# Designing a minibinder for an actinomycete GNAT-family acetyltransferase

Target sequence: MHDENRRAVADVAPLDDQRRYVPALAARYLLLSLREGIWHSMAVCADDTVVGHIMWGRDEDGSYWLGGTMIDGTEQGKGVGRAAVRTLMEWPAQHEGCQELRLSYHPDNAVAARLYASVGFQPTTVSSGDEVVASLSVLDGHPKALNSPSP

Starting binder: QRRYATPRQLANGNYILAVTLEDDDFDDGRRVSLEFEVPAEFFERLAKKGLTPEEIARAYFAYLRNQ

This is the structural model for those sequences.
């Protein structure tokens, strides 16, 4: 049984040229989240309208991964993706034992690179397949970027 | 400066919880929130003990973390 939010999230699609770097529909991420205990999907909403997808997962060392960030192409360029990432970042960082937030993106995906840099993620030398891993250190229960003024 | 909206109950009995950064108004005046589903039994057990939606959300993420 699907409620309206799950159907709306499944239909979220990126801009056409972004399909080189991300799935054609957020439905792929919802399927990954059905896997036992790894990814946990959230709907990104602007007021009462589903406009995107984001998900989180816990690493074995207590650090958190952000993934599956996709804002519908019709809603991009409005700051929604940055707001979604910021909201999720602050939440997991308050959990006991969280030392780092991590994510990955294709290095040629300039939109993703700019988004994550704007919230304080720094690329590392580590790769996940074709993607660059970026991280953000957690201090005193807060990510450093959330304690600084946003651009 | 997180806020938790009033939970909504789905047709399958589960609950949708939402969290929003309090100070986020964006270009078109809409507020961005993250919504997630919590199983009915989990939500109702904790709500009967008097936990707020925020407390239930924190408990649920701690539960998922320990799976």
């Amino acid at each position: 049984m699907h409620d309206e939010n799950r159907r709306a999230v499944a239909d979220v699609a990126p801009l056409d040229d972004q399909r080189r770097y991300v799935p054609a529909l957020a439905a792929r991420y919802l399927l990954l989240s059905l896997r036992e205990g790894i990814w946990h999907s959230m709907a990104v909403c602007a007021d009462d309208t589903v406009v995107g997808h984001i998900m989180w997962g816990r690493d074995e060392d207590g650090s958190y991964w952000l993934g599956g960030t996709m804002i519908d192409g019709t809603e991009q360029g409005k700051g929604v993706g940055r707001a979604a990432v910021r909201t999720l970042m602050e939440w997991p960082a308050q959990h006991e034992g969280c030392q780092e937030l991590r994510l990955s993106y294709h290095p040629d995906n300039a939109v993703a690179a700019r988004l994550y840099a704007s919230v304080g993620f720094q690329p590392t030398t580590v790769s996940s397949g074709d993607e660059v891993v970026a991280s953000l250190s957690v201090l005193d229960g807060h990510p450093k970027a959330l304690n600084s003024p946003s651009p | 400066q997180r806020r938790y909206a009033t939970p909504r109950q789905l047709a399958n009995g589960n609950y949708i919880l939402a969290v929003t950064l309090e100070d986020d108004d964006f270009d078109d005046g809409r507020r961005v929130s993250l919504e997630f589903e919590v199983p009915a039994e989990f939500f109702e057990r904790l709500a009967k003990k008097g936990l707020t939606p925020e407390e239930i959300a924190r408990a649920y993420f701690a539960y998922l973390r320990n799976q």

All structures and changes in binding described here are computed, not measured.

## D24K and A57S

Weaker or stronger: the binder with D24K and A57S?

Prediction: Neither. In a binder loop, Asp24 forms a salt bridge with the target's Arg86, whereas lysine puts like charges together. In the binder's second helix, Ala57 rests against the target's Trp91, which serine only grazes. Both changes look unfavorable, so the contacts do not explain the tolerance. The starting design stays.

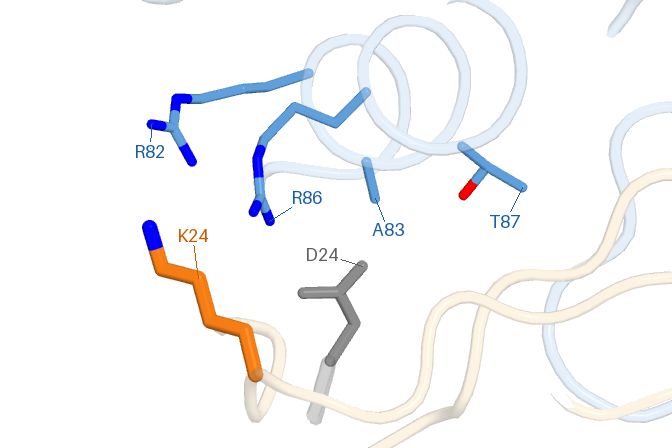
D24K near the target's Ala83 and Arg86, with the old side chain gray, the new one orange and target residues blue. The close-ups each come from a single predicted structure, whose polar contacts are dashed; only those that persist from model to model count as bonds in the text.

## A11S

Does A11S hurt the binder's binding?

Prediction: No, binding is essentially unchanged. The binder's loop residue Ala11 has no lasting contact with the target, and serine merely brushes the target's His2. A small hydroxyl group at the edge of the interface probably has little to offer. The edit is dropped.

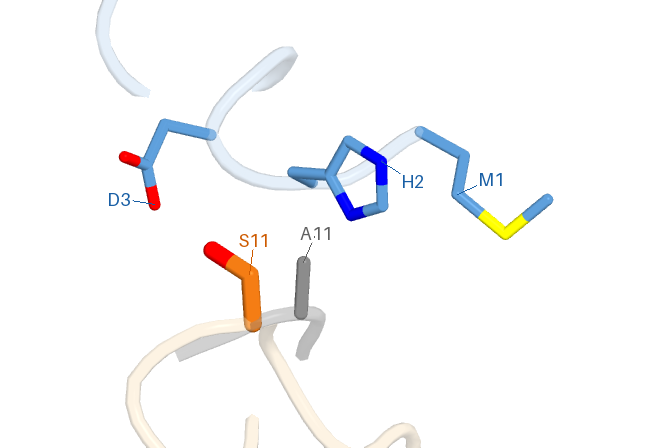
A11S beside the target's Met1, His2 and Asp3.

## R30K and A57L

Does the candidate with R30K and A57L improve binding to the target?

Prediction: No, it is a large regression. The binder's loop residue Arg30 lies against the target's Ala46 and Asp47 and forms a salt bridge with Glu75. Lysine keeps the packing but loses the bridge, although it also escapes a like-charge encounter with the target's Lys78.

Leu57 still touches the target's Trp91, but the binder's nearby Phe61 loses contact with the target's Met42. Either the missing bridge or crowding by leucine could be responsible, and neither edit is kept.

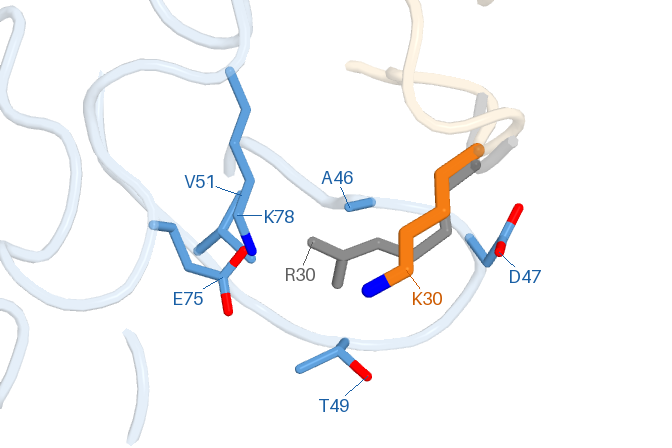
R30K near the target's Ala46, Asp47, Glu75 and Lys78.

## R3F and F61L

With R3F and F61L, in which direction, if any, does binding move?

Prediction: Upward; binding improves. On the binder's first strand, Arg3 makes no consistent contact, while phenylalanine settles against the target's Thr87, Glu90 and Trp91. In the binder's second helix, Leu61 retains the contacts of Phe61 with the target's Met42, Trp56 and Trp91.

Extra nonpolar contact around that Trp91 is a plausible reason, but leucine may also fit better, and several salt bridges rearrange elsewhere. The edits share the credit, and this becomes the best design so far.

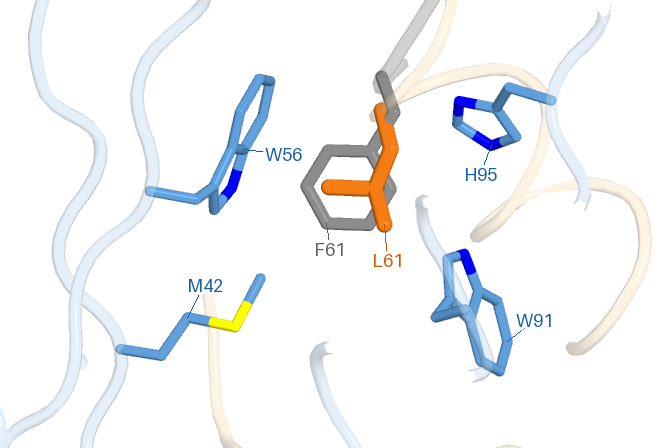
F61L among the target's Met42, Trp56, Trp91 and His95.

## F26M and R31K

Weaker or stronger: the binder with F26M and R31K?

Prediction: Stronger. The binder's loop residue Phe26 lies on the target's Lys78, Gly79 and Val80. Flexible methionine keeps Lys78 and Val80 and trades Gly79 for Ala46. At binder position 31, lysine preserves arginine's backbone hydrogen bonds with the target's Asp47.

The binder's Asp24 also regains a salt bridge with the target's Arg86, lost in the previous candidate. The loop may sit better as a whole, though the edits cannot be judged separately. Both join the best design so far.

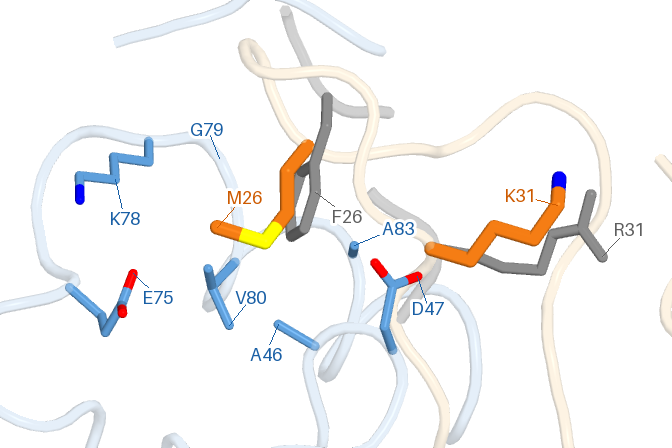
F26M and R31K near the target's Ala46, Asp47, Lys78 and Val80.

## D24E and E54D

Do D24E and E54D hurt binding?

Prediction: No, it stays about level. The longer glutamate at binder position 24 keeps aspartate's contacts with the target's Ala83 and Arg86 and adds a salt bridge to Arg82. Position 54, in the binder's second helix, does not engage the target with either acid. Since lysine at 24 was also tolerated, charge pairing here seems to matter little. Neither edit is retained.

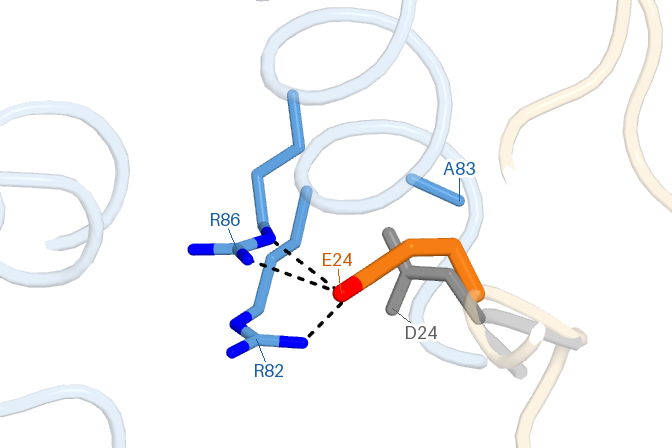
D24E beside the target's Arg82, Ala83 and Arg86.

## L34R

Is the L34R candidate an improvement in binding?

Prediction: No, binding is far worse. On the binder's third strand, Leu34 fills a largely nonpolar pocket formed by the target's Met42, Val44, Ile54, Ala84, Thr87 and Leu88. Arginine hydrogen-bonds to the backbone of Thr87 but loses Val44 and Ala84. That bond probably cannot repay the cost of placing a long, charged side chain in this pocket. Leucine stays.

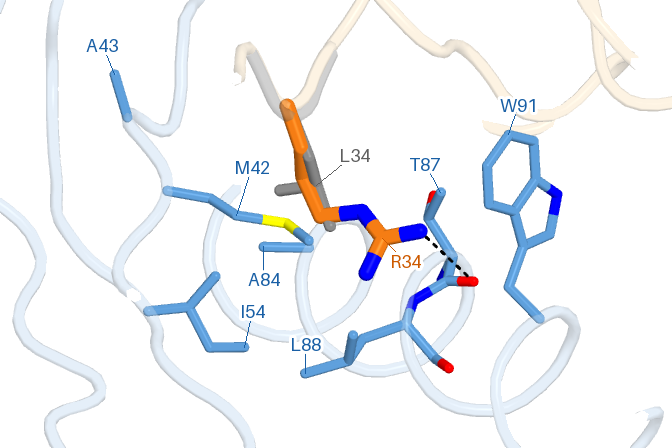
L34R among the target's Met42, Ile54, Ala84, Thr87 and Leu88.

## D27P

Which way, if either, does D27P shift binding?

Prediction: There is no clear shift. The binder's loop residue Asp27 touches the target's Lys78 and shares a backbone hydrogen bond with it. Proline loses the bond and nearly all the contact. The interaction may be dispensable, or a stiffer loop may compensate. The edit is not adopted.

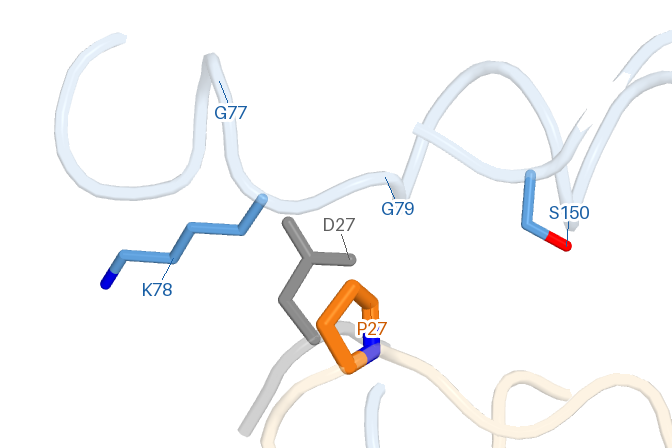
D27P near the target's Gly77, Lys78 and Gly79.

## V19L

Weaker or stronger: the binder with V19L?

Prediction: Stronger. On the binder's second strand, both valine and leucine press against the target's Trp91. Leucine reaches farther and may cover the indole ring more snugly, though the unchanged partner leaves this an inference. Elsewhere, the binder's Glu35 gains packing with the target's His2, and the binder's Glu37 no longer sits close to the target's like-charged Asp3. V19L enters the best design so far.

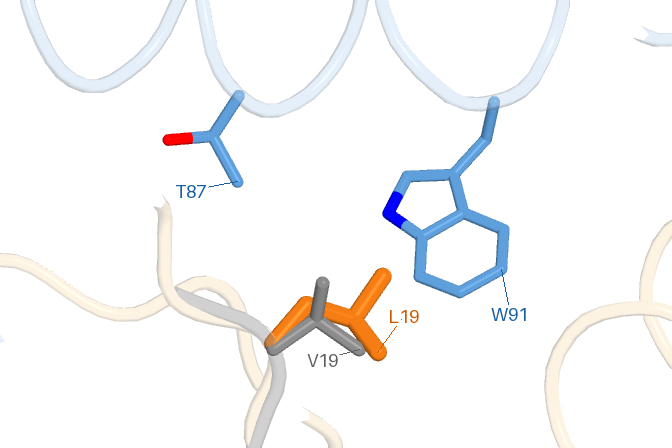
V19L beside the target's Thr87 and Trp91.

## E35D

Does E35D hurt the binder's binding?

Prediction: No, it makes little difference. Glu35, on the binder's third strand, forms backbone hydrogen bonds with the target's Met1 and Ala43. Aspartate preserves these and a hydrogen bond to Asn5, gives up His2 and Cys45, and adds a bond to Met1's backbone. Backbone pairing may matter more here than side-chain length. Glutamate remains.

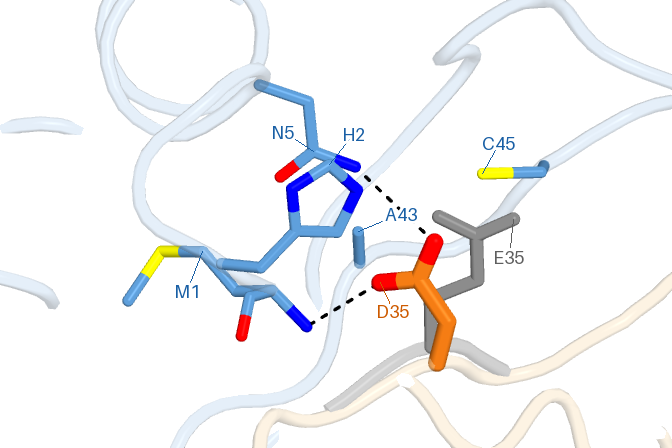
E35D near the target's Met1, His2, Asn5, Ala43 and Cys45.

## I16F and D27Q

Does the candidate with I16F and D27Q improve binding?

Prediction: No, binding falls sharply. Ile16, on the binder's second strand, contacts the target's His2, while the bulkier phenylalanine meets Asn5 instead. The binder's Gln27 loses aspartate's hold on the target's Lys78.

Proline gave up most of that hold without evident cost, which casts suspicion on phenylalanine. However, the binder's Asp24 also loses contacts with the target's Arg82 and Arg86, so a disturbed loop remains possible. Both edits are discarded.

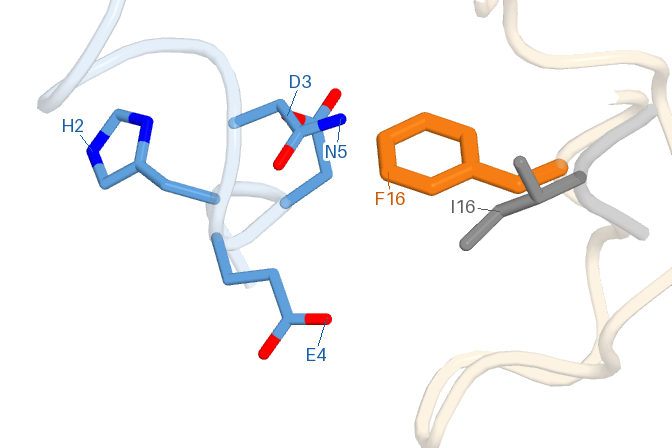
I16F beside the target's His2, Asp3, Glu4 and Asn5.

## R8K and I16M

With R8K and I16M, what is the direction of any change in binding?

Prediction: No directional change. Arg8, on the binder's first strand, forms a salt bridge with the target's Glu4, which lysine does not maintain. Methionine at binder position 16 keeps isoleucine's contact with the target's His2. New contacts nearby, including a hydrogen bond from the backbone of the binder's Ala11 to the target's Glu4, may offset the lost bridge. Neither edit is carried forward.

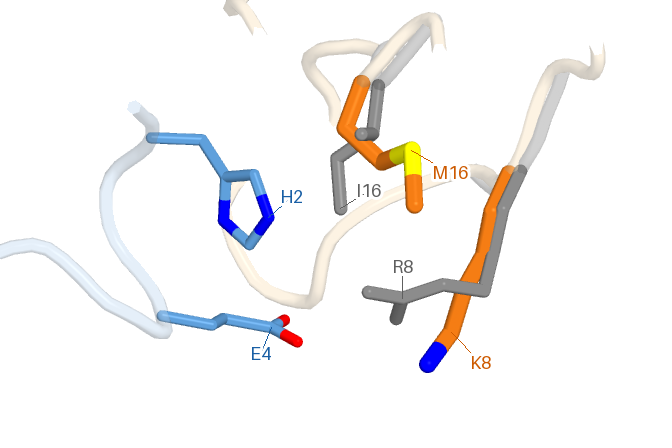
I16M and R8K near the target's His2 and Glu4.

## L34F

Weaker or stronger: the binder with L34F?

Prediction: Much weaker. Phenylalanine touches the same target pocket residues as the binder's Leu34, so the contacts there do not explain the drop. The rigid ring may be too large and push the partners out of alignment. Consistent with this, the binder's Leu21 and Asp24 stop packing against the target's Arg86. Leucine is retained.

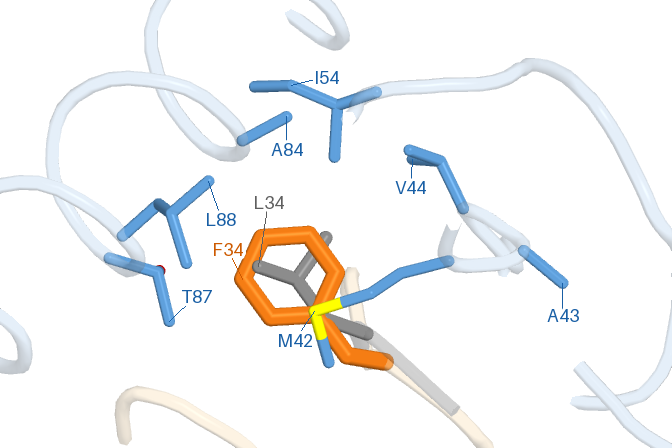
L34F among the target's Met42, Val44, Ile54, Ala84, Thr87 and Leu88.

## R8L

Does R8L hurt the binder's binding?

Prediction: Yes, it does. Leucine at binder position 8 loses the salt bridge to the target's Glu4 and finds no replacement. The lysine candidate also lacked that bridge yet held level, so the bridge alone is an incomplete explanation.

A positive charge may help even without close pairing. Alternatively, the cost may lie in the binder's Leu10 and Glu35 losing the target's Glu4 and His2, respectively. Arginine stays.

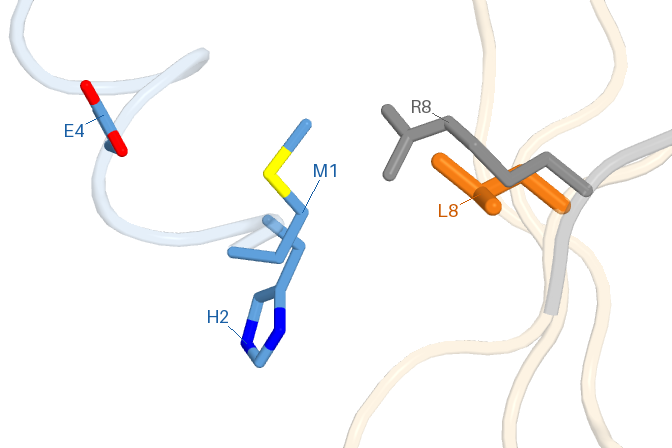
R8L near the target's Met1, His2 and Glu4.

## L19M and D28N

Do L19M and D28N together improve binding?

Prediction: No, they bring a regression. The binder's Leu19 packs against the target's Trp91, whereas methionine only skims Trp91 and Thr87. The binder's Phe3 loses that tryptophan too. In the binder's loop, Asp28 has a faint contact with the target's Lys78 that asparagine lacks.

Poorer coverage of the tryptophan is a likely cause, but the binder's Met26 and Asp27 also lose contacts, so D28N cannot be cleared. Neither edit is kept.

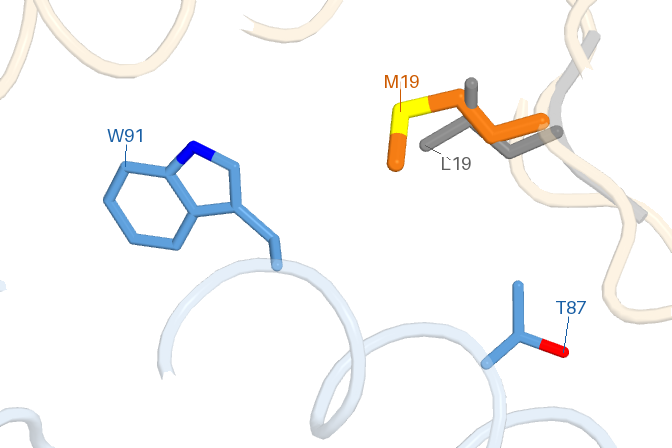
L19M beside the target's Thr87 and Trp91.

## L34Y

For L34Y, which way, if at all, does binding go?

Prediction: Steeply downward. Tyrosine keeps the pocket contacts of the binder's Leu34 and adds hydrogen bonds to the backbone of the target's Ala84 and Leu88. These evidently do not compensate. Arginine, phenylalanine and tyrosine differ in polarity but are all larger than leucine, suggesting that size and shape govern this site. The edit is rejected.

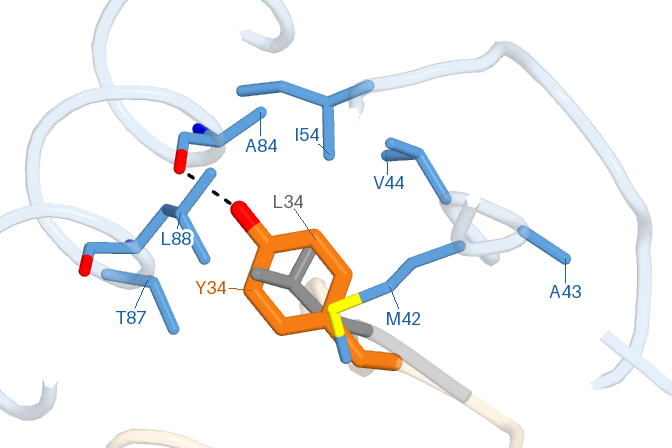
L34Y among the target's Met42, Val44, Ile54, Ala84, Thr87 and Leu88.

## The resulting design

The best design overall carries R3F, V19L, F26M, R31K and F61L. It is predicted to bind far better than the starting design, with a confidently modelled interface.

Final binder: QRFYATPRQLANGNYILALTLEDDDMDDGRKVSLEFEVPAEFFERLAKKGLTPEEIARAYLAYLRNQ

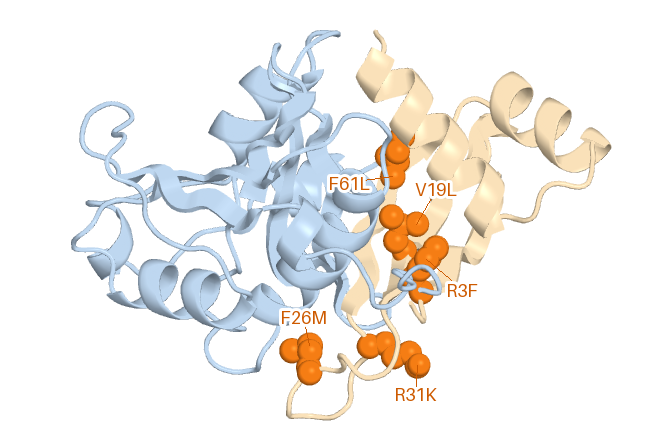
The final complex, with the target pale blue, the binder pale orange and side chains that differ from the start as orange spheres.

## What this target wants from a binder

The predictions favor a binder strand whose backbone, at positions 31, 33 and 35, pairs with the target's Asp47, Cys45 and Ala43. From that strand, leucine at 34 fills the target's pocket around Met42, Ile54 and Leu88. Larger replacements are best avoided, even when they add hydrogen bonds.

They also favor nonpolar packing around the target's Trp91, supplied by the binder's Phe3, Leu19, Ala57 and Leu61. Of the retained edits, only V19L shows a predicted gain on its own. In the binder's loop, the favored pairing is Met26, against the target's Ala46 and Val80, with Lys31.

Arginine is the safer choice at binder positions 8 and 30, facing the target's Glu4 and Glu75, and leucine at 8 is disfavored. R30K with A57L, I16F with D27Q, and L19M with D28N are combinations to avoid, though blame within each is unresolved. Binder positions 11, 24, 35 and 54 appear more forgiving. Overall, the predictions favor well-fitted nonpolar side chains over extra polar contacts.